The target is a universal stress protein from Burkholderiales.

Target sequence: MYKTILVPTDGTALSDKAISAAIQYASIHKGCKIIGMTVAEPLPLTQLETFTKSQESDYLSREHKIAEERVNRIAEQAKAAGVPFDTVILQSSKPHEEIVHAAAKYDCDCIFMASNGRKGLNKLFIGSETQKVLATTSIPVLVYR

Starting minibinder sequence: RYSKLYIFYYYFDDDDDELIASPADGDDGRRRWVFALLEDDDGDEVIIVANKEQIRELLDFLL

Structure prediction before any mutation:
Amino acid sequence: MYKTILVPTDGTALSDKAISAAIQYASIHKGCKIIGMTVAEPLPLTQLETFTKSQESDYLSREHKIAEERVNRIAEQAKAAGVPFDTVILQSSKPHEEIVHAAAKYDCDCIFMASNGRKGLNKLFIGSETQKVLATTSIPVLVYR
Amino acid sequence: RYSKLYIFYYYFDDDDDELIASPADGDDGRRRWVFALLEDDDGDEVIIVANKEQIRELLDFLL
């Protein structure tokens, strides 16, 4: 059984499926802990060049509140299910690097995540960020798409 | 719930950060990934990416 599951969220319905599945696993397998994380995107460079310092500060505060709401949804569900959990908020233009780093930092032995890739005729199509996670991690990954 | 299961074998090429398809489950010393694609009647999909020793636990959880 897995002892620590990393669950990245981007606030989408697919990531909600990954959250629900991880909590269901941890509810069945006592002693399993969930690390809920989100990676906030930085302000795009073109918009940053036109912002005042006040506008940049307002943007960062709003993005942090959105990130808090995302991880708090995991926390609320884990608490309601009696599942041990921690939450992590990061900011990076490279979410895949933060996901792999967090998995190593928190000694995660599994990742439950959503793929942003579109479903197509190719059954093996996986989004580019998810492919980068798969290329750089050695632990099992469950991908909802 | 799940109506279809597809099994694929890949190995990881460290030089190119690419998954390379393998036609068979081999034990040639290369690090191999098993992709199990599960599809339910509504067309929702989940993919398990694990080595061959790990894949059964996740399949048992999902099935």
């Amino acid at each position: 059984m897995y002892k620590t599951i990393l669950v990245p969220t981007d606030g989408t319905a697919l990531s909600d499926k990954a959250i629900s599945a991880a909590i269901q696993y941890a509810s069945i397998h006592k002693g399993c802990k969930i690390i809920g994380m989100t990676v906030a995107e930085p302000l795009p460079l073109t918009q940053l060049e036109t912002f005042t310092k006040s506008q940049e500060s307002d943007y960062l505060s709003r993005e942090h509140k959105i990130a808090e709401e995302r991880v708090n949804r995991i926390a609320e569900q884990a608490k309601a299910a009696g599942v041990p959990f921690d939450t992590v908020i990061l900011q990076s233009s490279k979410p895949h690097e933060e996901i792999v780093h967090a998995a190593a930092k928190y000694d995660c032995d599994c990742i439950f995540m959503a793929s942003n890739g579109r479903k197509g005729l190719n059954k093996l199509f996986i989004g580019s960020e998810t492919q980068k996670v798969l290329a750089t991690t050695s632990i099992p990954v469950l991908v909802y798409r | 719930r799940y109506s279809k299961l597809y099994i694929f074998y890949y190995y990881f090429d460290d030089d190119d950060d690419e998954l390379i398809a393998s036609p068979a489950d081999g034990d040639d010393g290369r690090r191999r990934w098993v992709f199990a694609l599960l599809e339910d009647d509504d067309g929702d999909e989940v993919i398990i990416v694990a080595n061959k020793e790990q894949i059964r636990e996740l399949l048992d959880f999902l099935l």

All structures and outcomes here are computed predictions, not measurements.

## Step 1: Positions 39 and 57

The binder's Glu39, salt-bridged to target Lys123, becomes Ser. Its helical Glu57, which contacts and hydrogen-bonds to the target's Met1–Tyr2 end and Tyr25, becomes Phe. Predicted binding is essentially unaffected, so the starting design remains the incumbent, the best so far. Ser39 has no stable contact and Phe57 only grazes target Tyr2, suggesting that these polar interactions contribute little.

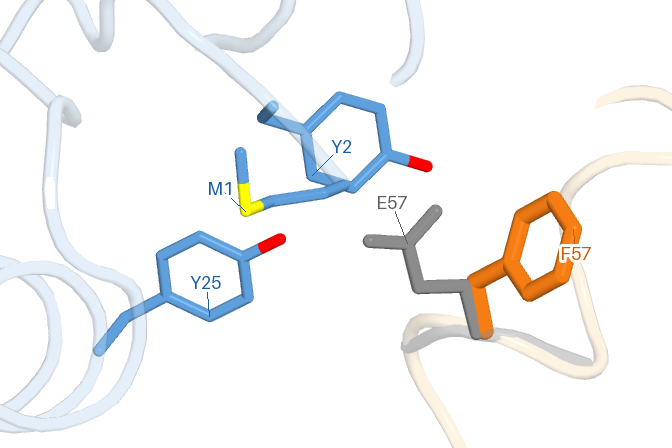
Glu57 to Phe near target Met1, Tyr2 and Tyr25, with the old side chain gray, the new one orange and target residues blue. Here and below, any dashes link polar atoms that lie close in one sampled model; some don't hold up in repeat predictions, and the text doesn't count them.

## Step 2: Positions 17 and 57

Binder Asp17, which brushes target Ala135, becomes Asn, and Glu57 shortens to Asp. The predicted effect is that binding gets neither stronger nor weaker, and the incumbent stays. Asn17 loses its contact and Asp57 merely skims target Tyr2. Again, Glu57's hydrogen bonds look dispensable.

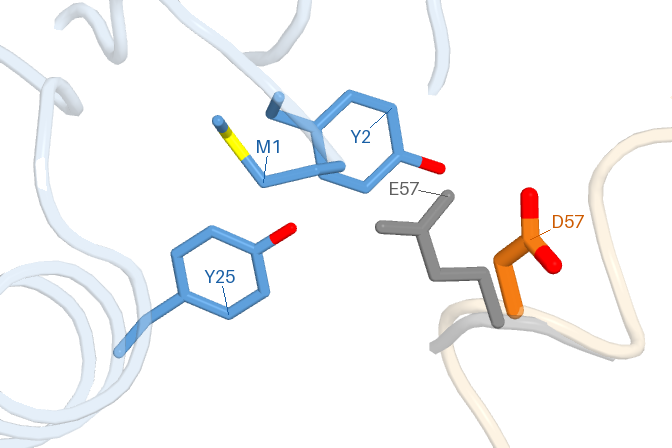
Glu57 to Asp near target Met1, Tyr2 and Tyr25.

## Step 3: Position 49

Val49 to Ile alters the binder's fourth strand where it touches target Leu134 and pairs, backbone to backbone, with target Val141. The predicted verdict is an equivalent binder, which is not adopted. Ile49 keeps both interactions, although binder Ile47 loses touch with target Ile126. Both side chains are hydrophobic and β-branched, which probably suits this strand.

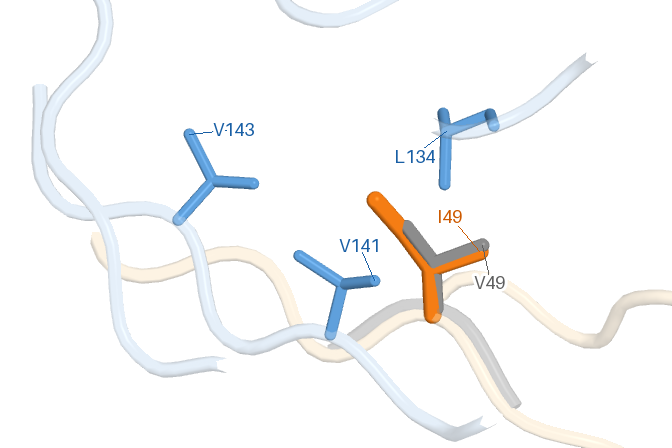
Val49 to Ile with target Leu134, Val141 and Val143.

## Step 4: Position 31

Arg31 to Gln changes a binder loop residue resting against target Ser138. The computed binding outlook is neutral, and the incumbent stands. Gln31 makes no lasting contact, so the arginine's touch seems to matter little.

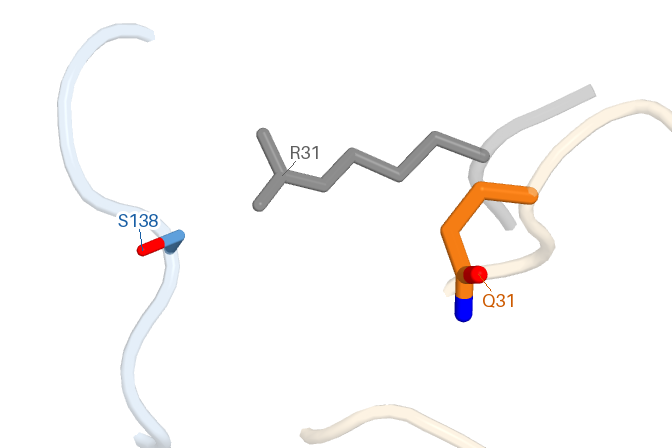
Arg31 to Gln near target Ser138.

## Step 5: Position 33

Trp33 to Lys replaces a ring on the binder's third strand that lies against target Ser138. Binding is predicted to be enhanced, and this becomes the incumbent. Lys33 hydrogen-bonds to the backbone of target Leu134 and Thr137, where a helix gives way to a loop. Such helix ends expose carbonyl oxygens, which plausibly suit a flexible, positive amine. Binder Asp16 and Phe35 also pick up target Ala135 and Leu124, respectively.

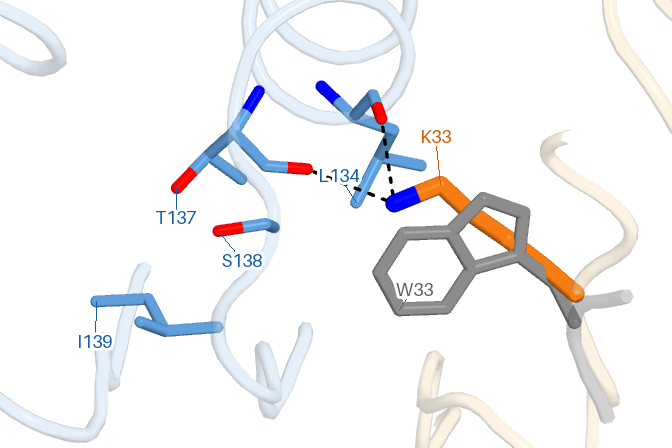
Trp33 to Lys with target Leu134, Thr137, Ser138 and Ile139.

## Step 6: Positions 6, 8 and 37

The binder's mutations are Tyr6 to Phe, Phe8 to Ile and Leu37 to Ala. Tyr6 and Leu37 lean on target Lys123, and Phe8 on target Leu124. The predicted effect is that binding gets weaker, so none is kept. All three lose their contacts, and binder Phe35 lets go of target Leu124. Smaller side chains probably leave this target loop poorly covered, though no single mutation can be blamed.

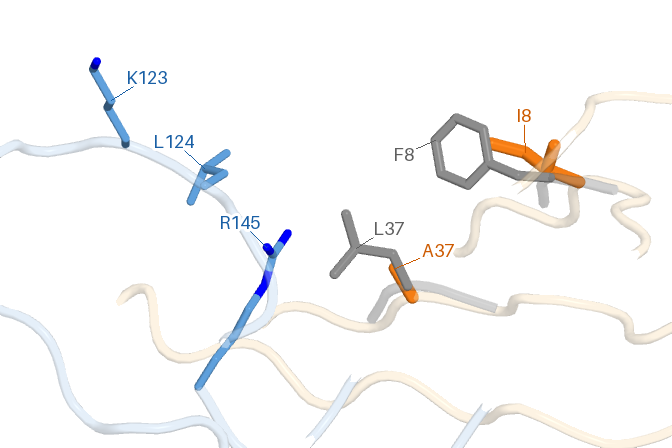
Phe8 to Ile and Leu37 to Ala near target Lys123, Leu124 and Arg145.

## Step 7: Position 47

Ile47 to Asn changes a residue on the binder's fourth strand that nestles against target Ile126 and Arg145 and pairs with the backbone of target Val143. The predicted verdict is a severely impaired binder, and it is discarded. The complex cannot be modelled reliably. Asn likely puts a polar amide where hydrophobic packing is needed, and its low strand propensity may undermine the pairing.

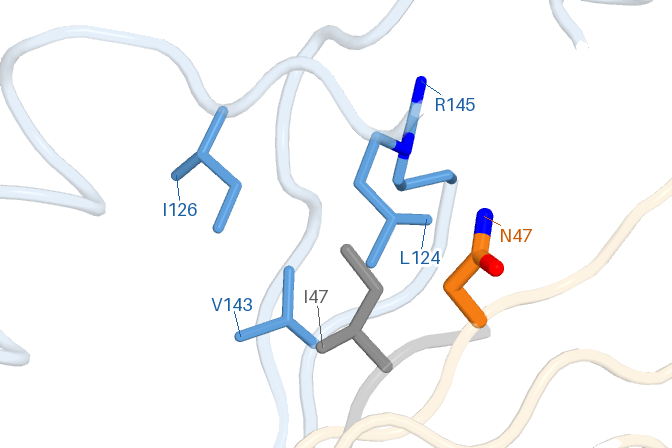
Ile47 to Asn among target Leu124, Ile126, Val143 and Arg145.

## Step 8: Positions 19, 37 and 39

Here binder Leu19 becomes Pro, Leu37 becomes Met and Glu39 becomes Asp. In the incumbent, Leu19 grazes target Gln131, Leu37 rests on target Lys123, and Glu39 just reaches that lysine. The computed binding outlook is strongly negative, and the incumbent stays. Pro19 and Asp39 have no stable contacts, while Met37 only brushes target Arg145. Proline lacks a backbone NH and could distort the binder's second strand, but its role is not isolated.

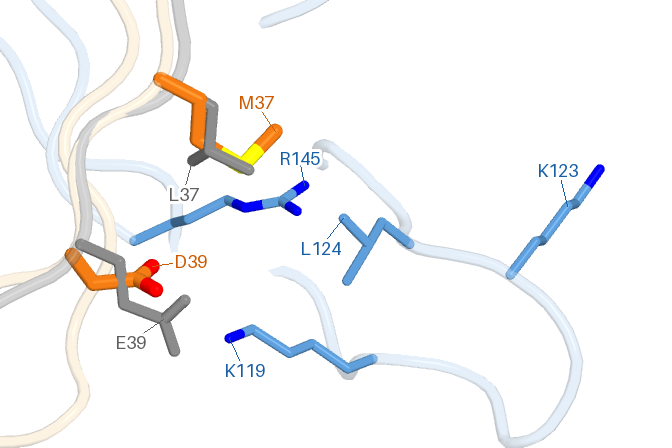
Leu37 to Met and Glu39 to Asp near target Lys119, Lys123, Leu124 and Arg145.

## Step 9: Positions 12 and 16

Binder Phe12, touching target Leu134 and Ala135, becomes Tyr, and loop residue Asp16, also touching Ala135, becomes Leu. Predicted binding is about unchanged, so neither is kept. Tyr12 retains only Ala135, and Leu16 makes no steady contact. Salt bridges from binder Glu39 and Glu45 to target Lys123 reappear, possibly offsetting the losses.

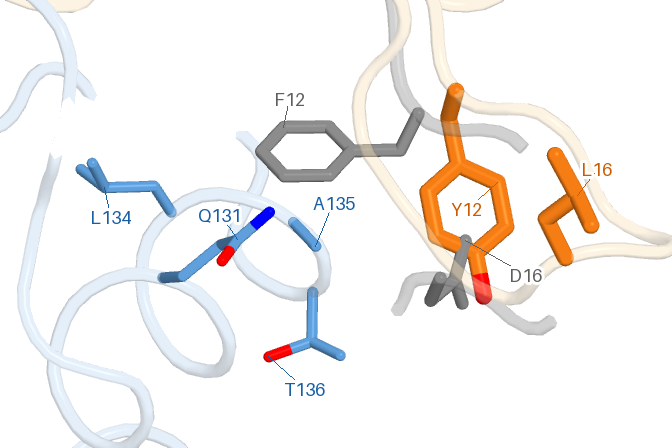
Phe12 to Tyr and Asp16 to Leu near target Gln131, Leu134, Ala135 and Thr136.

## Step 10: Positions 44, 46 and 62

Asp44 to Thr, Val46 to Lys and Leu62 to Trp come together in the binder. Asp44 salt-bridges to target Lys17, Val46 sits against target Leu142 and Tyr144, and Leu62 also meets Leu142. Binding is expected to get much weaker, and the variant is dropped. No dependable bound structure emerges. A lost salt bridge, a charge on a hydrophobic patch and an oversized ring are all plausible causes.

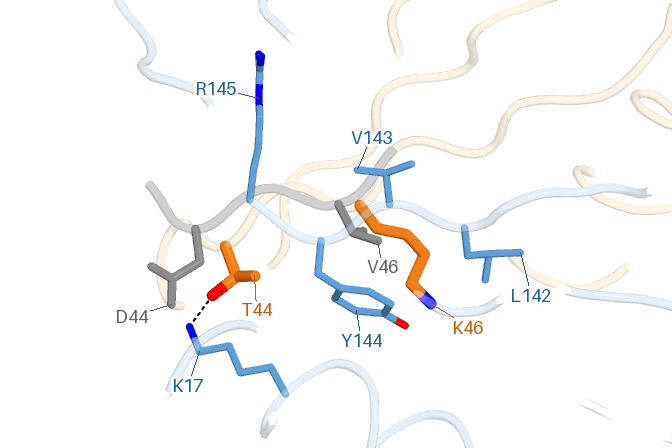
Val46 to Lys and Asp44 to Thr with target Lys17, Leu142, Val143, Tyr144 and Arg145.

## Step 11: Position 46

Val46 to Tyr changes only the binder residue facing target Leu142 and Tyr144. The predicted verdict is a greatly impaired binder, so Val stays. The model finds no convincing placement. Both Tyr and the earlier Lys are longer and more polar than Val, suggesting a snug site for a compact hydrophobic residue.

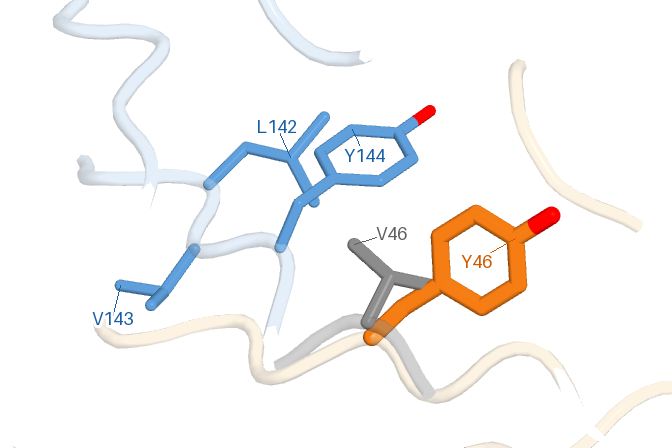
Val46 to Tyr with target Leu142, Val143 and Tyr144.

## Step 12: Position 51

Asn51 to Tyr changes a binder loop residue with no regular target contact. The computed binding outlook is positive, making this the incumbent. Tyr51 lies against target Ser138, and binder Gln54 gains a hydrogen bond to that serine's backbone, while Asp16 loses target Ala135. The ring probably extends the interface and steadies its edge.

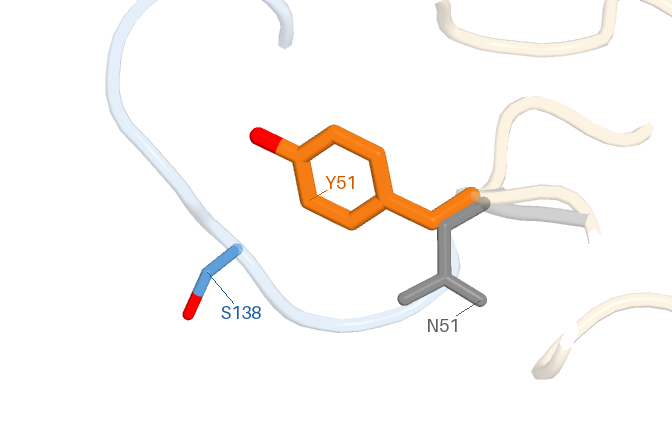
Asn51 to Tyr beside target Ser138.

## Step 13: Position 60

Asp60 to Asn removes a charge from the binder's helix, at a position with no stable target contact. Binding is predicted to be unaffected, and the incumbent stays. Asn60 makes no contact either, which likely explains the tolerance.

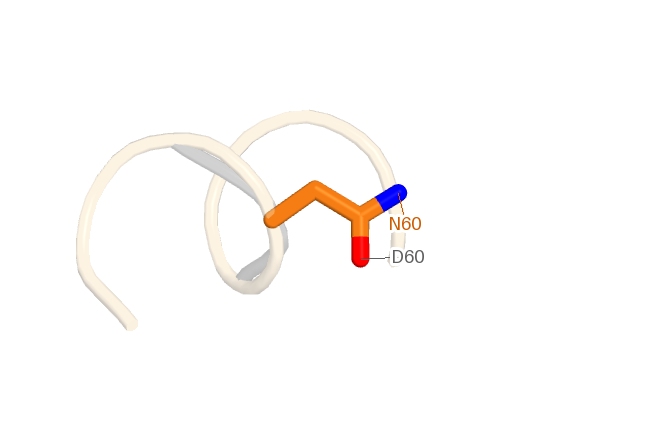
Asp60 to Asn, with no target residue close enough to draw.

## Step 14: Positions 19 and 58

Binder Leu19, grazing target Gln131, becomes Lys. Helical Leu58, seated among target Tyr2, Cys110, Phe112 and Leu142, becomes Ile. The predicted effect is that binding gets far weaker, and both are rejected. Lys19 finds no partner, and Ile58 keeps only Tyr2 while picking up target Pro140. Binder Tyr10 and Glu57 lose contacts too. The β-branched Ile may fit this pocket poorly, but Lys19 could share responsibility.

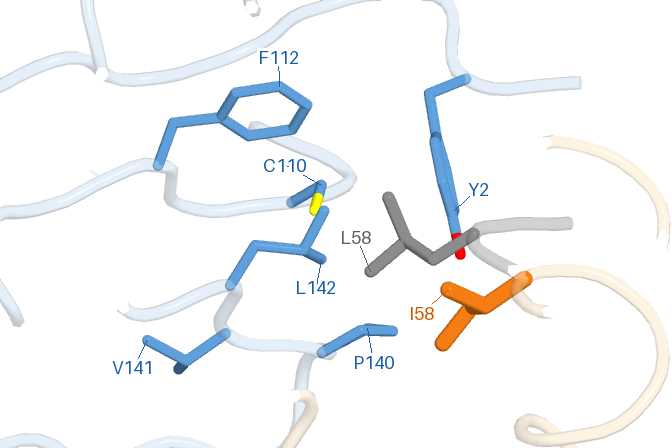
Leu58 to Ile among target Tyr2, Cys110, Phe112, Pro140, Val141 and Leu142.

## Step 15: Position 48

Ile48 to Ala trims a residue on the binder's fourth strand that only skims target Val141 and Leu142. The predicted verdict is an equivalent binder, and Ile is retained. Ala48 keeps those light contacts, so bulk seems unnecessary here. Binder Leu58 trades target Cys110 and Phe112 for Pro140 without evident cost, which cautions against attributing the previous result to that shift alone.

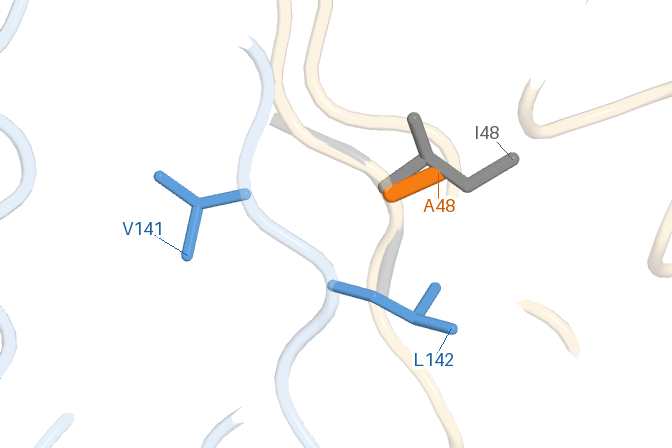
Ile48 to Ala near target Val141 and Leu142.

## Step 16: Positions 37 and 62

Binder Leu37, against target Lys123, becomes Gln, and Leu62, lightly touching target Leu142 and Tyr144, becomes Val. The computed binding outlook is negative, so the incumbent stands. Val62 contacts Leu142, Gln37 only brushes target Arg145, and binder Gln54 loses its hydrogen bond to target Ser138. Every replacement of Leu37 has lost Lys123 and fared worse, hinting that leucine usefully covers the lysine's hydrocarbon stem, though other mutations always came along.

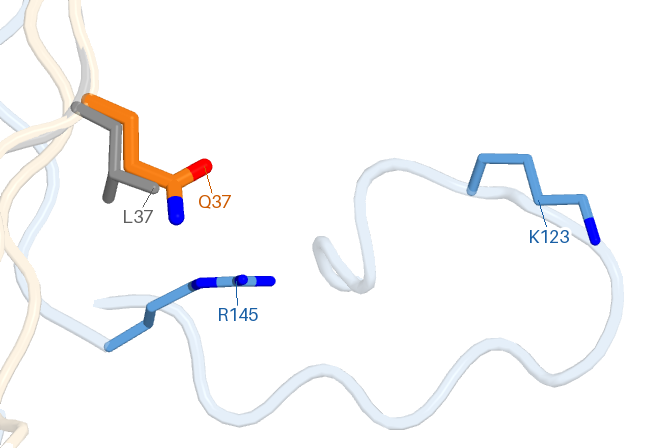
Leu37 to Gln near target Lys123 and Arg145.

## Step 17: Positions 3, 19 and 21

The binder's mutations are Ser3 to Arg, Leu19 to Phe and Ala21 to Glu. Of the old residues, only Leu19 reaches the target, grazing Gln131. Binding is predicted to be enhanced, and all three enter the incumbent. Phe19 settles against target Leu134 and Ala135, while Arg3 and Glu21 make no stable contacts. A ring plausibly covers this hydrophobic helix surface as Pro and Lys did not, although Phe19 is not tested alone.

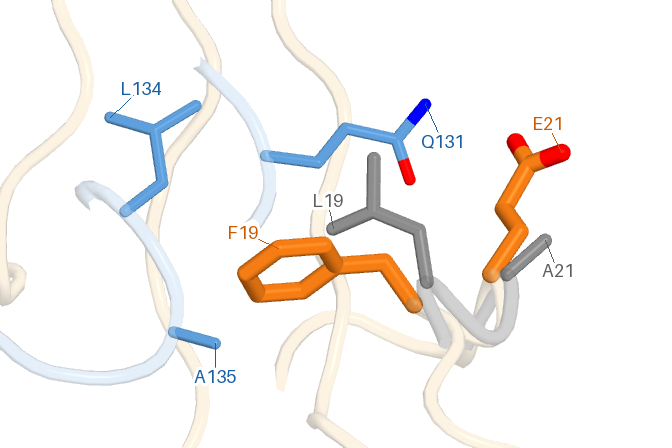
Leu19 to Phe and Ala21 to Glu near target Gln131, Leu134 and Ala135.

## Step 18: Positions 10, 48 and 51

Here binder Tyr10 becomes Arg, Ile48 becomes Ser and Tyr51 becomes Leu. Tyr10 rests on target Leu124, Ile48 skims target Val141 and Leu142, and Tyr51 meets target Ser138. Binding is expected to get much weaker, and none is kept. The bound arrangement becomes too uncertain to read. Losing the rings may be costly, and Ser48 may weaken the strand, although Ala was tolerated there.

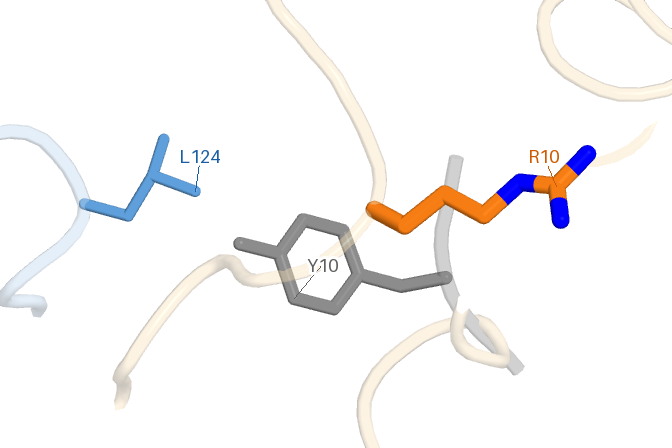
Tyr10 to Arg near target Leu124, with the variant laid onto the incumbent's pose.

## Step 19: Positions 14 and 44

Binder Asp14, a loop residue without steady target contact, and Asp44, salt-bridged to target Lys17, both become Glu. The predicted verdict is an improved binder, which becomes the incumbent. Glu14 remains out of contact and Glu44 keeps the salt bridge. Longer reach may help, but the contacts do not explain the gain.

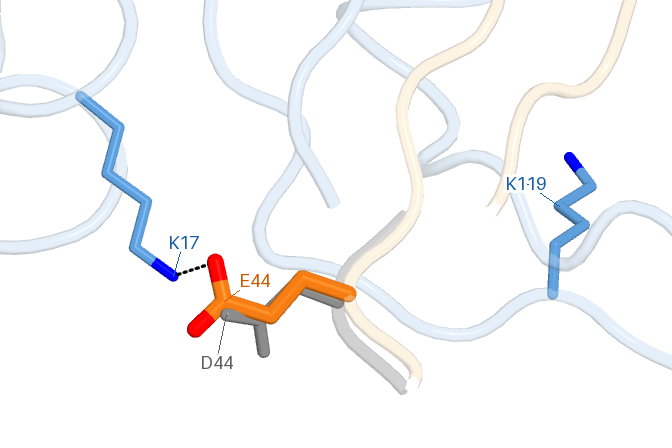
Asp44 to Glu near target Lys17 and Lys119.

## What the target wants

The best design carries the mutations from steps 5, 12, 17 and 19. Its interface is modelled confidently, and its predicted binding is far better than that of the start.

Final sequence: RYRKLYIFYYYFDEDDDEFIESPADGDDGRRRKVFALLEDDDGEEVIIVAYKEQIRELLDFLL

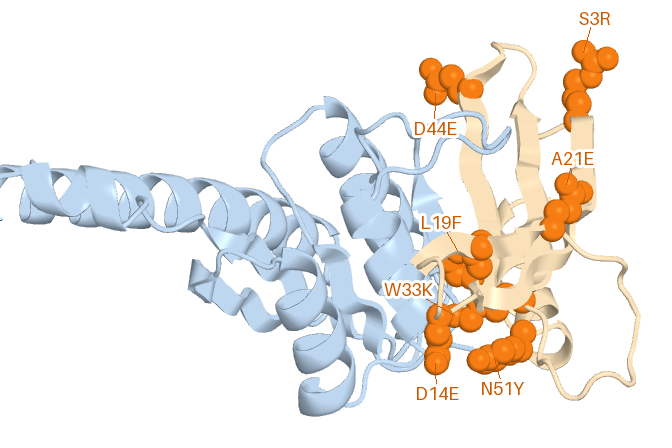
The final complex, with the target pale blue, the binder pale orange and side chains that differ from the start as orange spheres.

The predictions favor a binder strand paired with the backbone of target Val141 and Val143, bearing hydrophobic, β-branched side chains: Val46, Ile47, and Val or Ile at 49. Around it, the best design sets binder Phe8, Tyr10 and Phe35 against target Leu124, and Phe12 and Phe19 against the target's Leu134–Ala135 patch. The binder's helix brings Leu58 and Phe61 to the surface around target Phe112.

At the edges, the predictions favor binder Lys33 for the backbone of target Leu134 and Thr137, Tyr51 beside target Ser138 and, less certainly, an acid at 44 facing target Lys17. Binder positions 31, 57 and 60 appear forgiving.

The clearest things to avoid are a bulky residue at binder position 46 and a polar one at 47. Combined mutations also argue, more tentatively, against Pro or Lys at 19, Ile at 58, and replacing Leu37 or the rings facing target Leu124.